A minibinder against a DUF1653 domain

The surface covered by the binder was a stretch of beta strands and adjoining loops on a DUF1653 domain-containing protein from Candidatus Woesebacteria. It mixed hydrophobic side chains with charged ones, and the 83-residue binder met it with its third and fourth helices.

Target sequence: MDHSTKKLDQQIAQAIQKVDIGGVYYHYKNSEKFYVVESVGFLEATEEVCVVYRALYDKGIVWVRTLENFIEKIGDTSRFVKVS

Starting binder: QEELSEDQRRIEKKLDKLMELAKEGASEEEIDELIDEVVEIIKQSDFQKDIIFAFDYLQEKYGDDEELEKLMQKLFKKILKKL

In silico complex, binder last:
């Protein structure tokens, strides 16, 4: 409880090394639907690092996943694949 | 009172031209050249802000017409694939 701010800053720094804020990605199950990562932050109740991303199709819904879930490897691919 | 950036104004004009060319049946080469211009503006600017701006602009202007919405989604997908 005493060092939470410094720990949170380190977690954000590590998160932006793993996911590009402003990057465009697709979900591995549908390469025709794209998302942009808007920010990285914390779920307040649990202090889990989360990725906030927005669909670039239909109504542009904003989604949230934990960092670990967003970057998770699924076999030979990642759950979200960066468009490059 | 929110002012558009110079890059956002350029993006608006090029997106409208893209929609016009596509509606008139312009060649894929003509469309791809203009898409490349939009892509370059986005890459050289505030990348996140301008992608969202482009999406919101297209949805606001063309999203209520079913045929235009399909066309804009096709064109925007081409932009995204080149980023």
């Amino acid at each position: 409880m005493d060092h939470s701010t410094k720990k949170l800053d380190q977690q954000i720094a590590q998160a932006i090394q793993k996911v590009d804020i402003g990057g465009v990605y697709y979900h591995y199950k549908n390469s025709e639907k794209f998302y942009v990562v808007e920010s990285v932050g914390f779920l307040e109740a649990t202090e889990e690092v989360c990725v906030v991303y927005r669909a670039l199709y239909d109504k542009g819904i904003v989604w949230v996943r934990t960092l670990e879930n967003f970057i998770e490897k699924i076999g030979d691919t990642s759950r979200f694949v960066k468009v490059s | 009172q929110e002012e558009l950036s110079e890059d956002q104004r350029r993006i608006e004009k090029k997106l409208d031209k893209l929609m016009e060319l596509a509606k008139e049946g312009a060649s894929e080469e003509e469309i791809d050249e203009l898409i490349d211009e939009v892509v370059e503006i986005i890459k050289q600017s505030d990348f996140q802000k301008d992608i969202i701006f482009a999406f919101d602009y297209l949805q606001e202007k063309y999203g209520d017409d079913e045929e235009l919405e399909k066309l804009m989604q096709k064109l925007f997908k081409k932009i995204l694939k080149k980023l």

All structures and changes in binding described here were computed, and none was measured in a laboratory. Each step made one or more swaps in the template, the best design up to that point.

The first step changed phenylalanine 47 to leucine, phenylalanine 55 to leucine, glutamine 59 to alanine and lysine 77 to leucine. On the target, Phe47 had touched Gly22 and Val24, and Phe55 had covered Leu56, Tyr57 and Gly60. Gln59 had hydrogen-bonded to the Asp58 backbone, while Lys77 had lain against Phe34 and formed a salt bridge with Glu32. Set against the template, the variant was predicted to bind less well. It could not be placed reliably, and no single swap could be blamed.

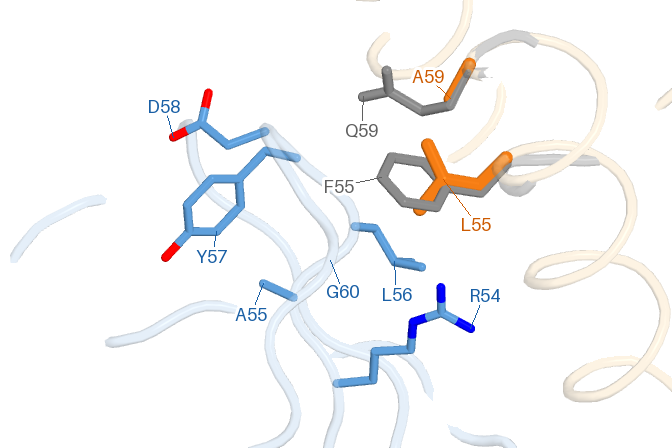
Phenylalanine 55 to leucine and glutamine 59 to alanine, overlaid on the earlier pose near target Leu56, Tyr57 and Asp58, with old side chains gray, new ones orange and target residues blue. The close-ups each come from a single predicted structure, whose polar contacts are dashed; the description keeps to bonds found in a majority of the models.

The second step changed glutamine 59 to valine, removing the amide that bonded to the backbone of target Asp58. The variant tied with the template on predicted affinity and was set aside. Its placement was uncertain, but the tie suggested that this bond contributed little.

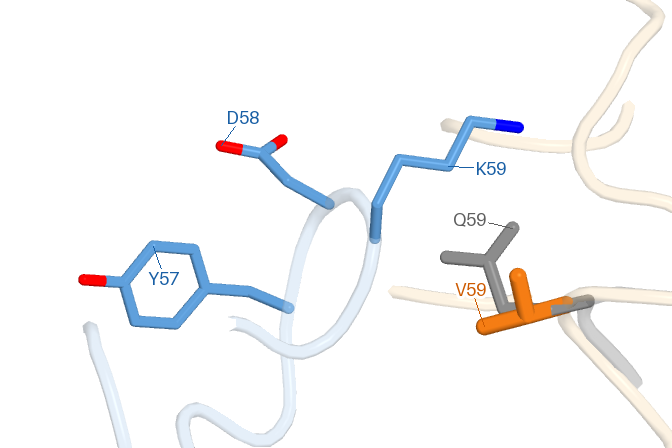
Glutamine 59 to valine beside target Tyr57, Asp58 and Lys59.

The third step changed glutamine 48 to leucine. The glutamine had touched target Gly22 and hydrogen-bonded to the backbone of Glu38. This mutant was expected to bind less avidly than the template. No dependable structure emerged. Leucine cannot make that side-chain bond, and in this setting it may have gained nothing in exchange.

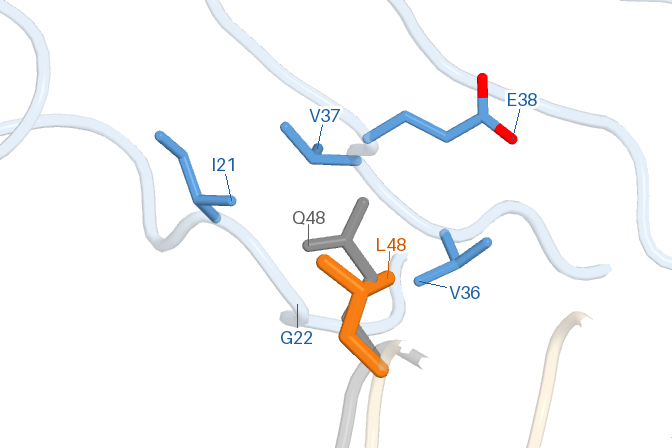
Glutamine 48 to leucine near target Gly22, Val36 and Glu38.

The fourth step combined phenylalanine 47 to isoleucine, phenylalanine 55 to leucine, glutamine 73 to histidine and lysine 81 to valine. Both phenylalanines had their original contacts, Gln73 had grazed target Asp58, and Lys81 had paired with Glu32 and touched Phe34. The swaps yielded a binder predicted to grip less firmly than the template. Its position was unresolved, and the loss could have come from either ring, the salt bridge or the combination.

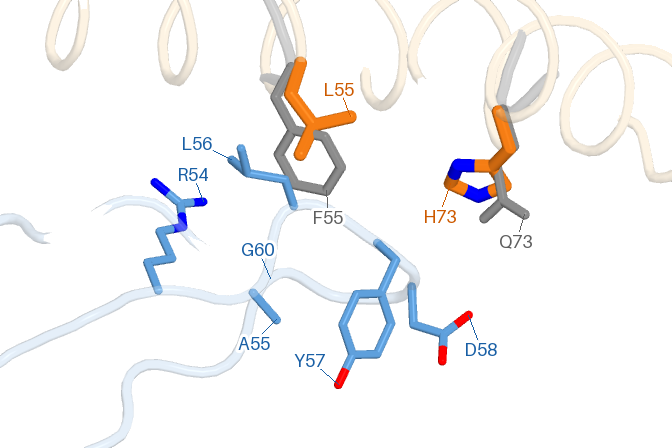
Phenylalanine 55 to leucine and glutamine 73 to histidine, overlaid on the earlier pose near target Leu56, Tyr57 and Asp58.

The fifth step changed lysine 77 to alanine, trimming the side chain that reached target Glu32 and Phe34. In computed binding, the variant was no different from the template, and it was not kept. Although its contacts were uncertain, the salt bridge appeared dispensable, as solvent-exposed ion pairs often are.

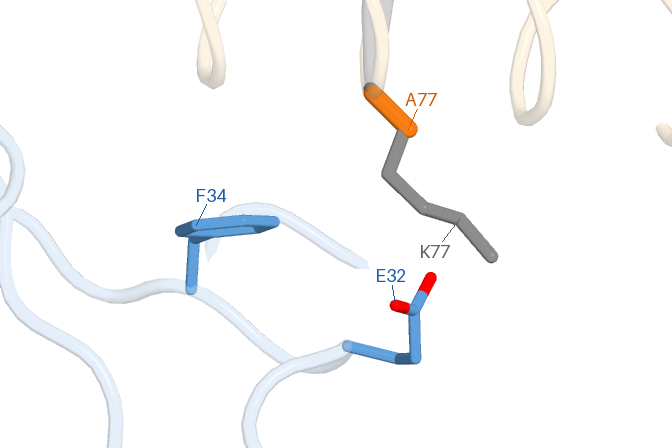
Lysine 77 to alanine, overlaid on the earlier pose beside target Glu32 and Phe34.

The sixth step changed isoleucine 52, which rested on target Glu38, to alanine. This form was predicted to grip about as tightly as the template. The binder shifted, bringing Ala52 against target Val36 and Leu56 and Phe47 against Val83 and Ser84. Meanwhile, binder Gln48 lost its bond to Glu38, and Ile51 left Leu56. Gains and losses apparently balanced, and the template stayed.

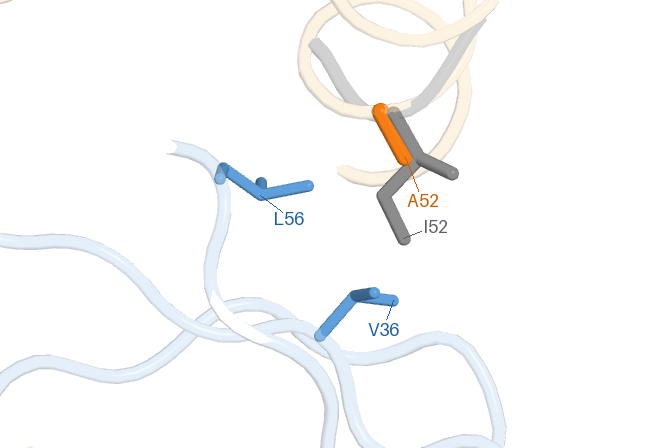
Isoleucine 52 to alanine near target Val36 and Leu56, with the old binder overlaid on the new pose.

The seventh step changed phenylalanine 47 to lysine, aspartate 56 to tryptophan, leucine 80 to tryptophan and lysine 81 to histidine. On the target, Phe47 had touched Gly22 and Val24, and Leu80 had met Val24, Phe34 and Leu56. The aspartate and lysine had formed salt bridges with target Arg54 and Glu32, respectively. Compared with the template, predicted binding was inferior. The complex was poorly defined, so crowding by the bulky tryptophans was only one possible cause.

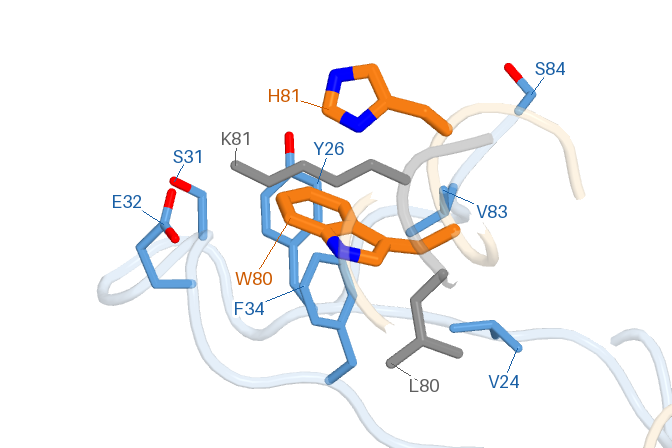
Leucine 80 to tryptophan and lysine 81 to histidine, overlaid on the earlier pose near target Val24, Glu32 and Phe34.

The eighth step changed only phenylalanine 55, the ring over target Leu56, Tyr57 and Gly60, to valine. The variant lost to the template on predicted affinity. It had no trustworthy placement, but a short, branched side chain probably could not cover this loop as a flat ring did. Leucine here had likewise appeared only in losing variants, though never alone.

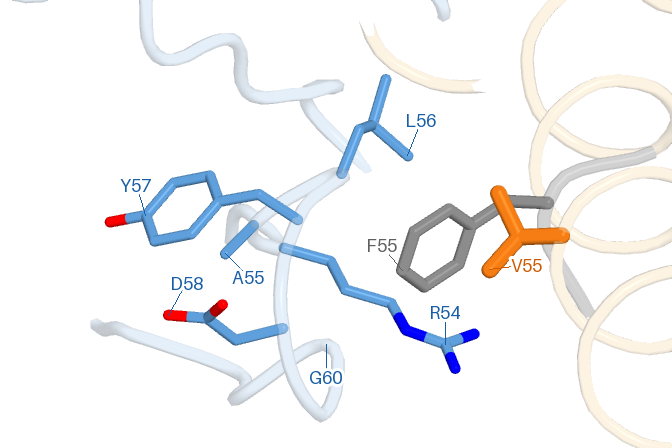
Phenylalanine 55 to valine, overlaid on the earlier pose near target Leu56, Tyr57 and Gly60.

The ninth step changed phenylalanine 76, which touched target Leu56, to isoleucine. The mutant was expected to bind much as the template did and was not adopted. Its geometry remained in doubt, but another hydrophobic side chain seemed able to stand in for this ring.

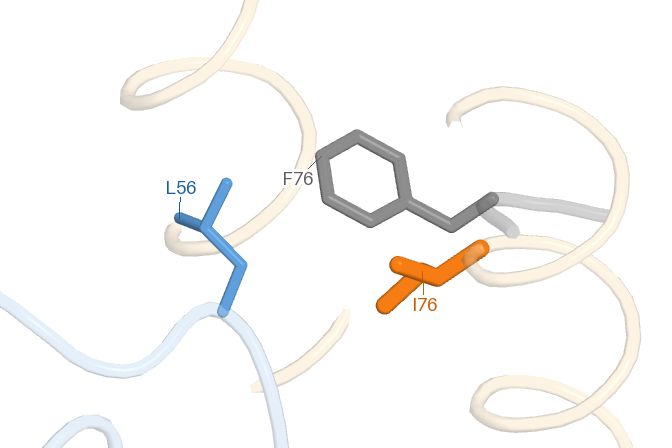
Phenylalanine 76 to isoleucine beside target Leu56.

The tenth step changed leucine 83, the binder's last residue, to tyrosine. The leucine had made no lasting contact with the target. The swap yielded a binder with a weaker predicted grip than the template. It could not be docked with confidence, and the known contacts did not explain the loss.

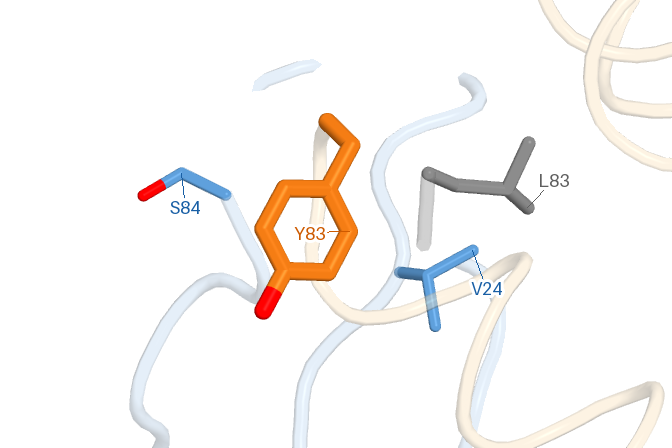
Leucine 83 to tyrosine, overlaid on the earlier pose near target Val24 and Ser84.

The eleventh step changed methionine 19 to glutamine, phenylalanine 47 to proline, phenylalanine 55 to histidine and leucine 80 to alanine. Met19 had made no steady target contact. Phe47 had touched target Gly22 and Val24, Phe55 had covered Leu56, Tyr57 and Gly60, and Leu80 had met Val24, Phe34 and Leu56. The variant was predicted to be a stronger binder and became the template.

His55 still lay against target Leu56 and Tyr57, and it added hydrogen bonds to the backbone of Tyr57 and Asp58. Ala80 touched Val24 and Val83, while Gln19 and Pro47 held no steady contact. Binder Ile52 gained target Arg54, and Gln73 reached Phe34 and bonded to the Leu56 backbone. The salt bridges from binder Asp56 and Lys77 disappeared, as did the hydrogen bond from Gln59. A ring able to bond to the loop's backbone offered a plausible explanation, but none of the four swaps was tested alone.

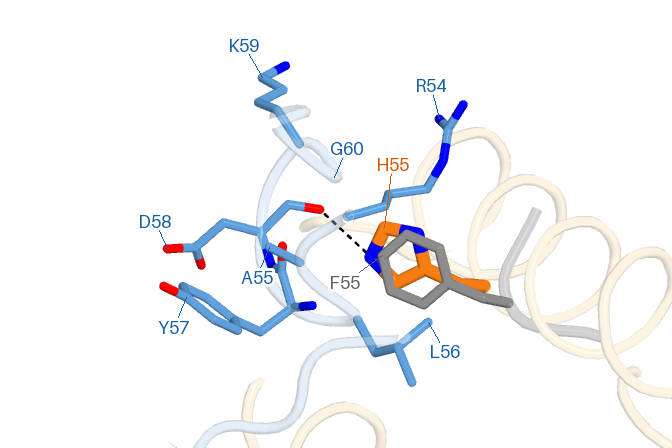
Phenylalanine 55 to histidine beside target Leu56, Tyr57 and Asp58.

The twelfth step repeated lysine 77 to alanine, the lysine now touching only target Phe34. This form was modelled to grip just as tightly as the template and was not retained. Alanine still reached Phe34, although binder Gln73 lost its backbone bond. Once again, the lysine's length and charge seemed unnecessary.

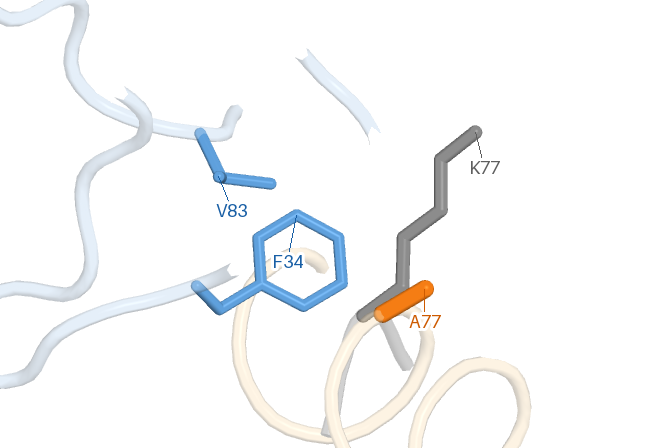
Lysine 77 to alanine near target Phe34 and Val83.

The thirteenth step returned to glutamine 48 to leucine. The glutamine still touched target Gly22 and bonded to the Glu38 backbone. Set against the template, the variant showed superior predicted binding and replaced it. Leu48 rested on Gly22, Val36 and Glu38, so added hydrophobic contact with Val36 may have outweighed the lost bond. The same swap had failed in the starting design, which suggested that leucine needed the setting created by the eleventh step.

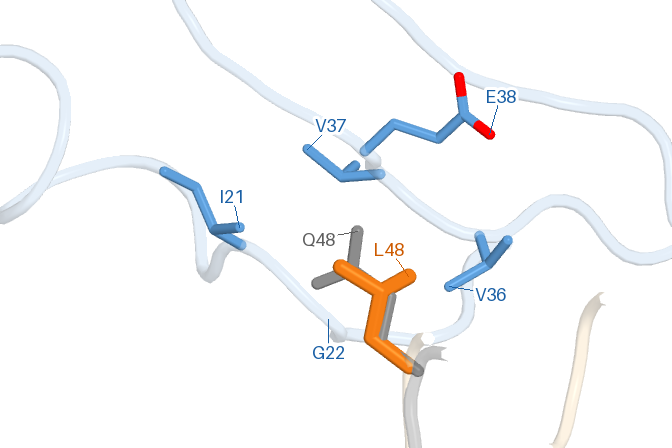
Glutamine 48 to leucine among target Gly22, Val36 and Glu38.

The fourteenth step revisited glutamine 59 to valine. The glutamine now lay against target Asp58 and Lys59 without its hydrogen bond. The variant won on predicted affinity and became the template. Val59 only brushed those residues, but binder Ile51 gained target Val36, and Gln73 gained Glu32 while losing its bond to Leu56. The benefit was probably indirect, perhaps a small reseating of the helices that the starting design had not allowed.

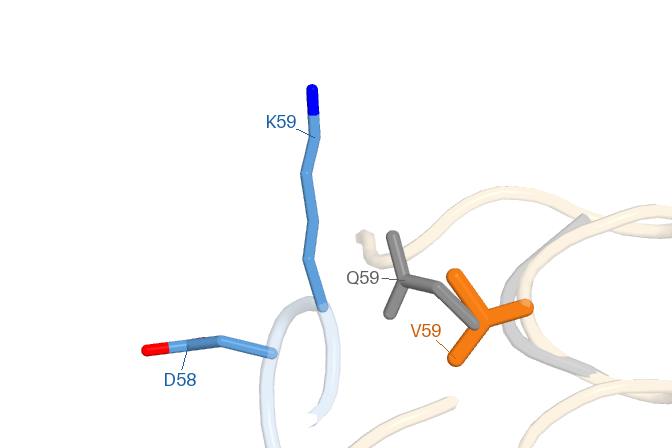
Glutamine 59 to valine beside target Asp58 and Lys59.

The fifteenth step changed glutamate 60, which had no persistent target contact, to alanine. The mutant was expected to bind just as the template did and was set aside. Alanine made no steady contact either, consistent with a position outside the interface.

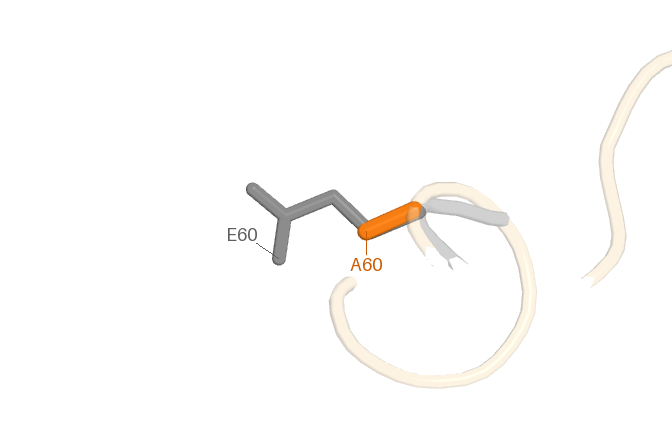
Glutamate 60 to alanine, with no target residue close enough to be drawn.

The sixteenth step changed isoleucine 52, then resting on target Glu38 and Arg54, to lysine. This yielded a binder predicted to grip far less firmly than the template. Lys52 lay against Arg54, placing like charges together, and binder Ile51, Glu69 and Gln73 lost their contacts with target Val36, Tyr57 and Glu32, respectively. Since alanine had been tolerated here in the starting design, repulsion was a likelier cause than the loss of isoleucine itself.

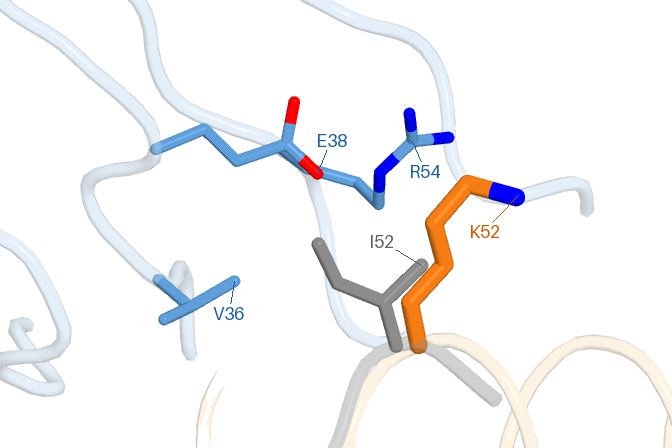
Isoleucine 52 to lysine near target Val36, Glu38 and Arg54.

The best design was therefore the template from the fourteenth step, carrying Gln19, Pro47, Leu48, His55, Val59 and Ala80. It was predicted to bind far better than the starting design, with a confidently modelled interface.

Final binder: QEELSEDQRRIEKKLDKLQELAKEGASEEEIDELIDEVVEIIKQSDPLKDIIFAHDYLVEKYGDDEELEKLMQKLFKKIAKKL

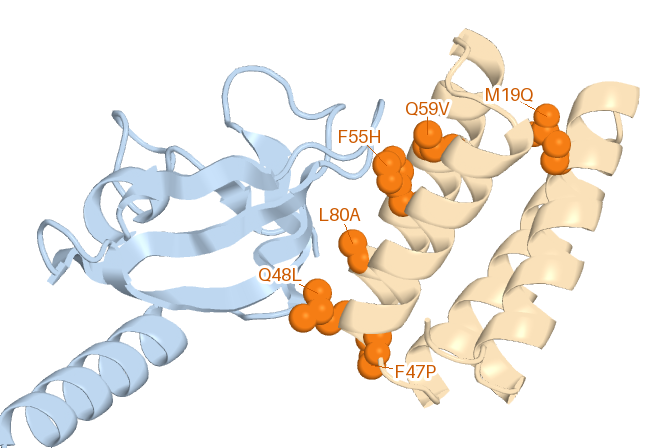
The final complex, with the target pale blue, the binder pale orange and side chains that differ from the start shown as orange spheres.

The predictions favored a binder whose third helix laid hydrophobic side chains across target Gly22, Val36 and Leu56, using Leu48 and Ile51. Position 52 suited an uncharged residue beside target Glu38 and Arg54. Position 55 suited a flat ring, and in the best design histidine both covered the Leu56 to Lys59 loop and bonded to its backbone. On the fourth helix, a hydrophobic residue at 76 met target Leu56, Gln73 and Lys77 met Phe34, and alanine sufficed at 80 against Val24 and Val83. The starting salt bridges were not required, and binder Asp64 and Glu69 remained near the like-charged target Asp58, an untested feature. The predictions disfavored a small aliphatic residue at 55 and, most sharply, a positive charge at 52. They favored Leu48 and Val59 only after other positions had changed, so a swap that offered nothing in one template could merit another try in the next.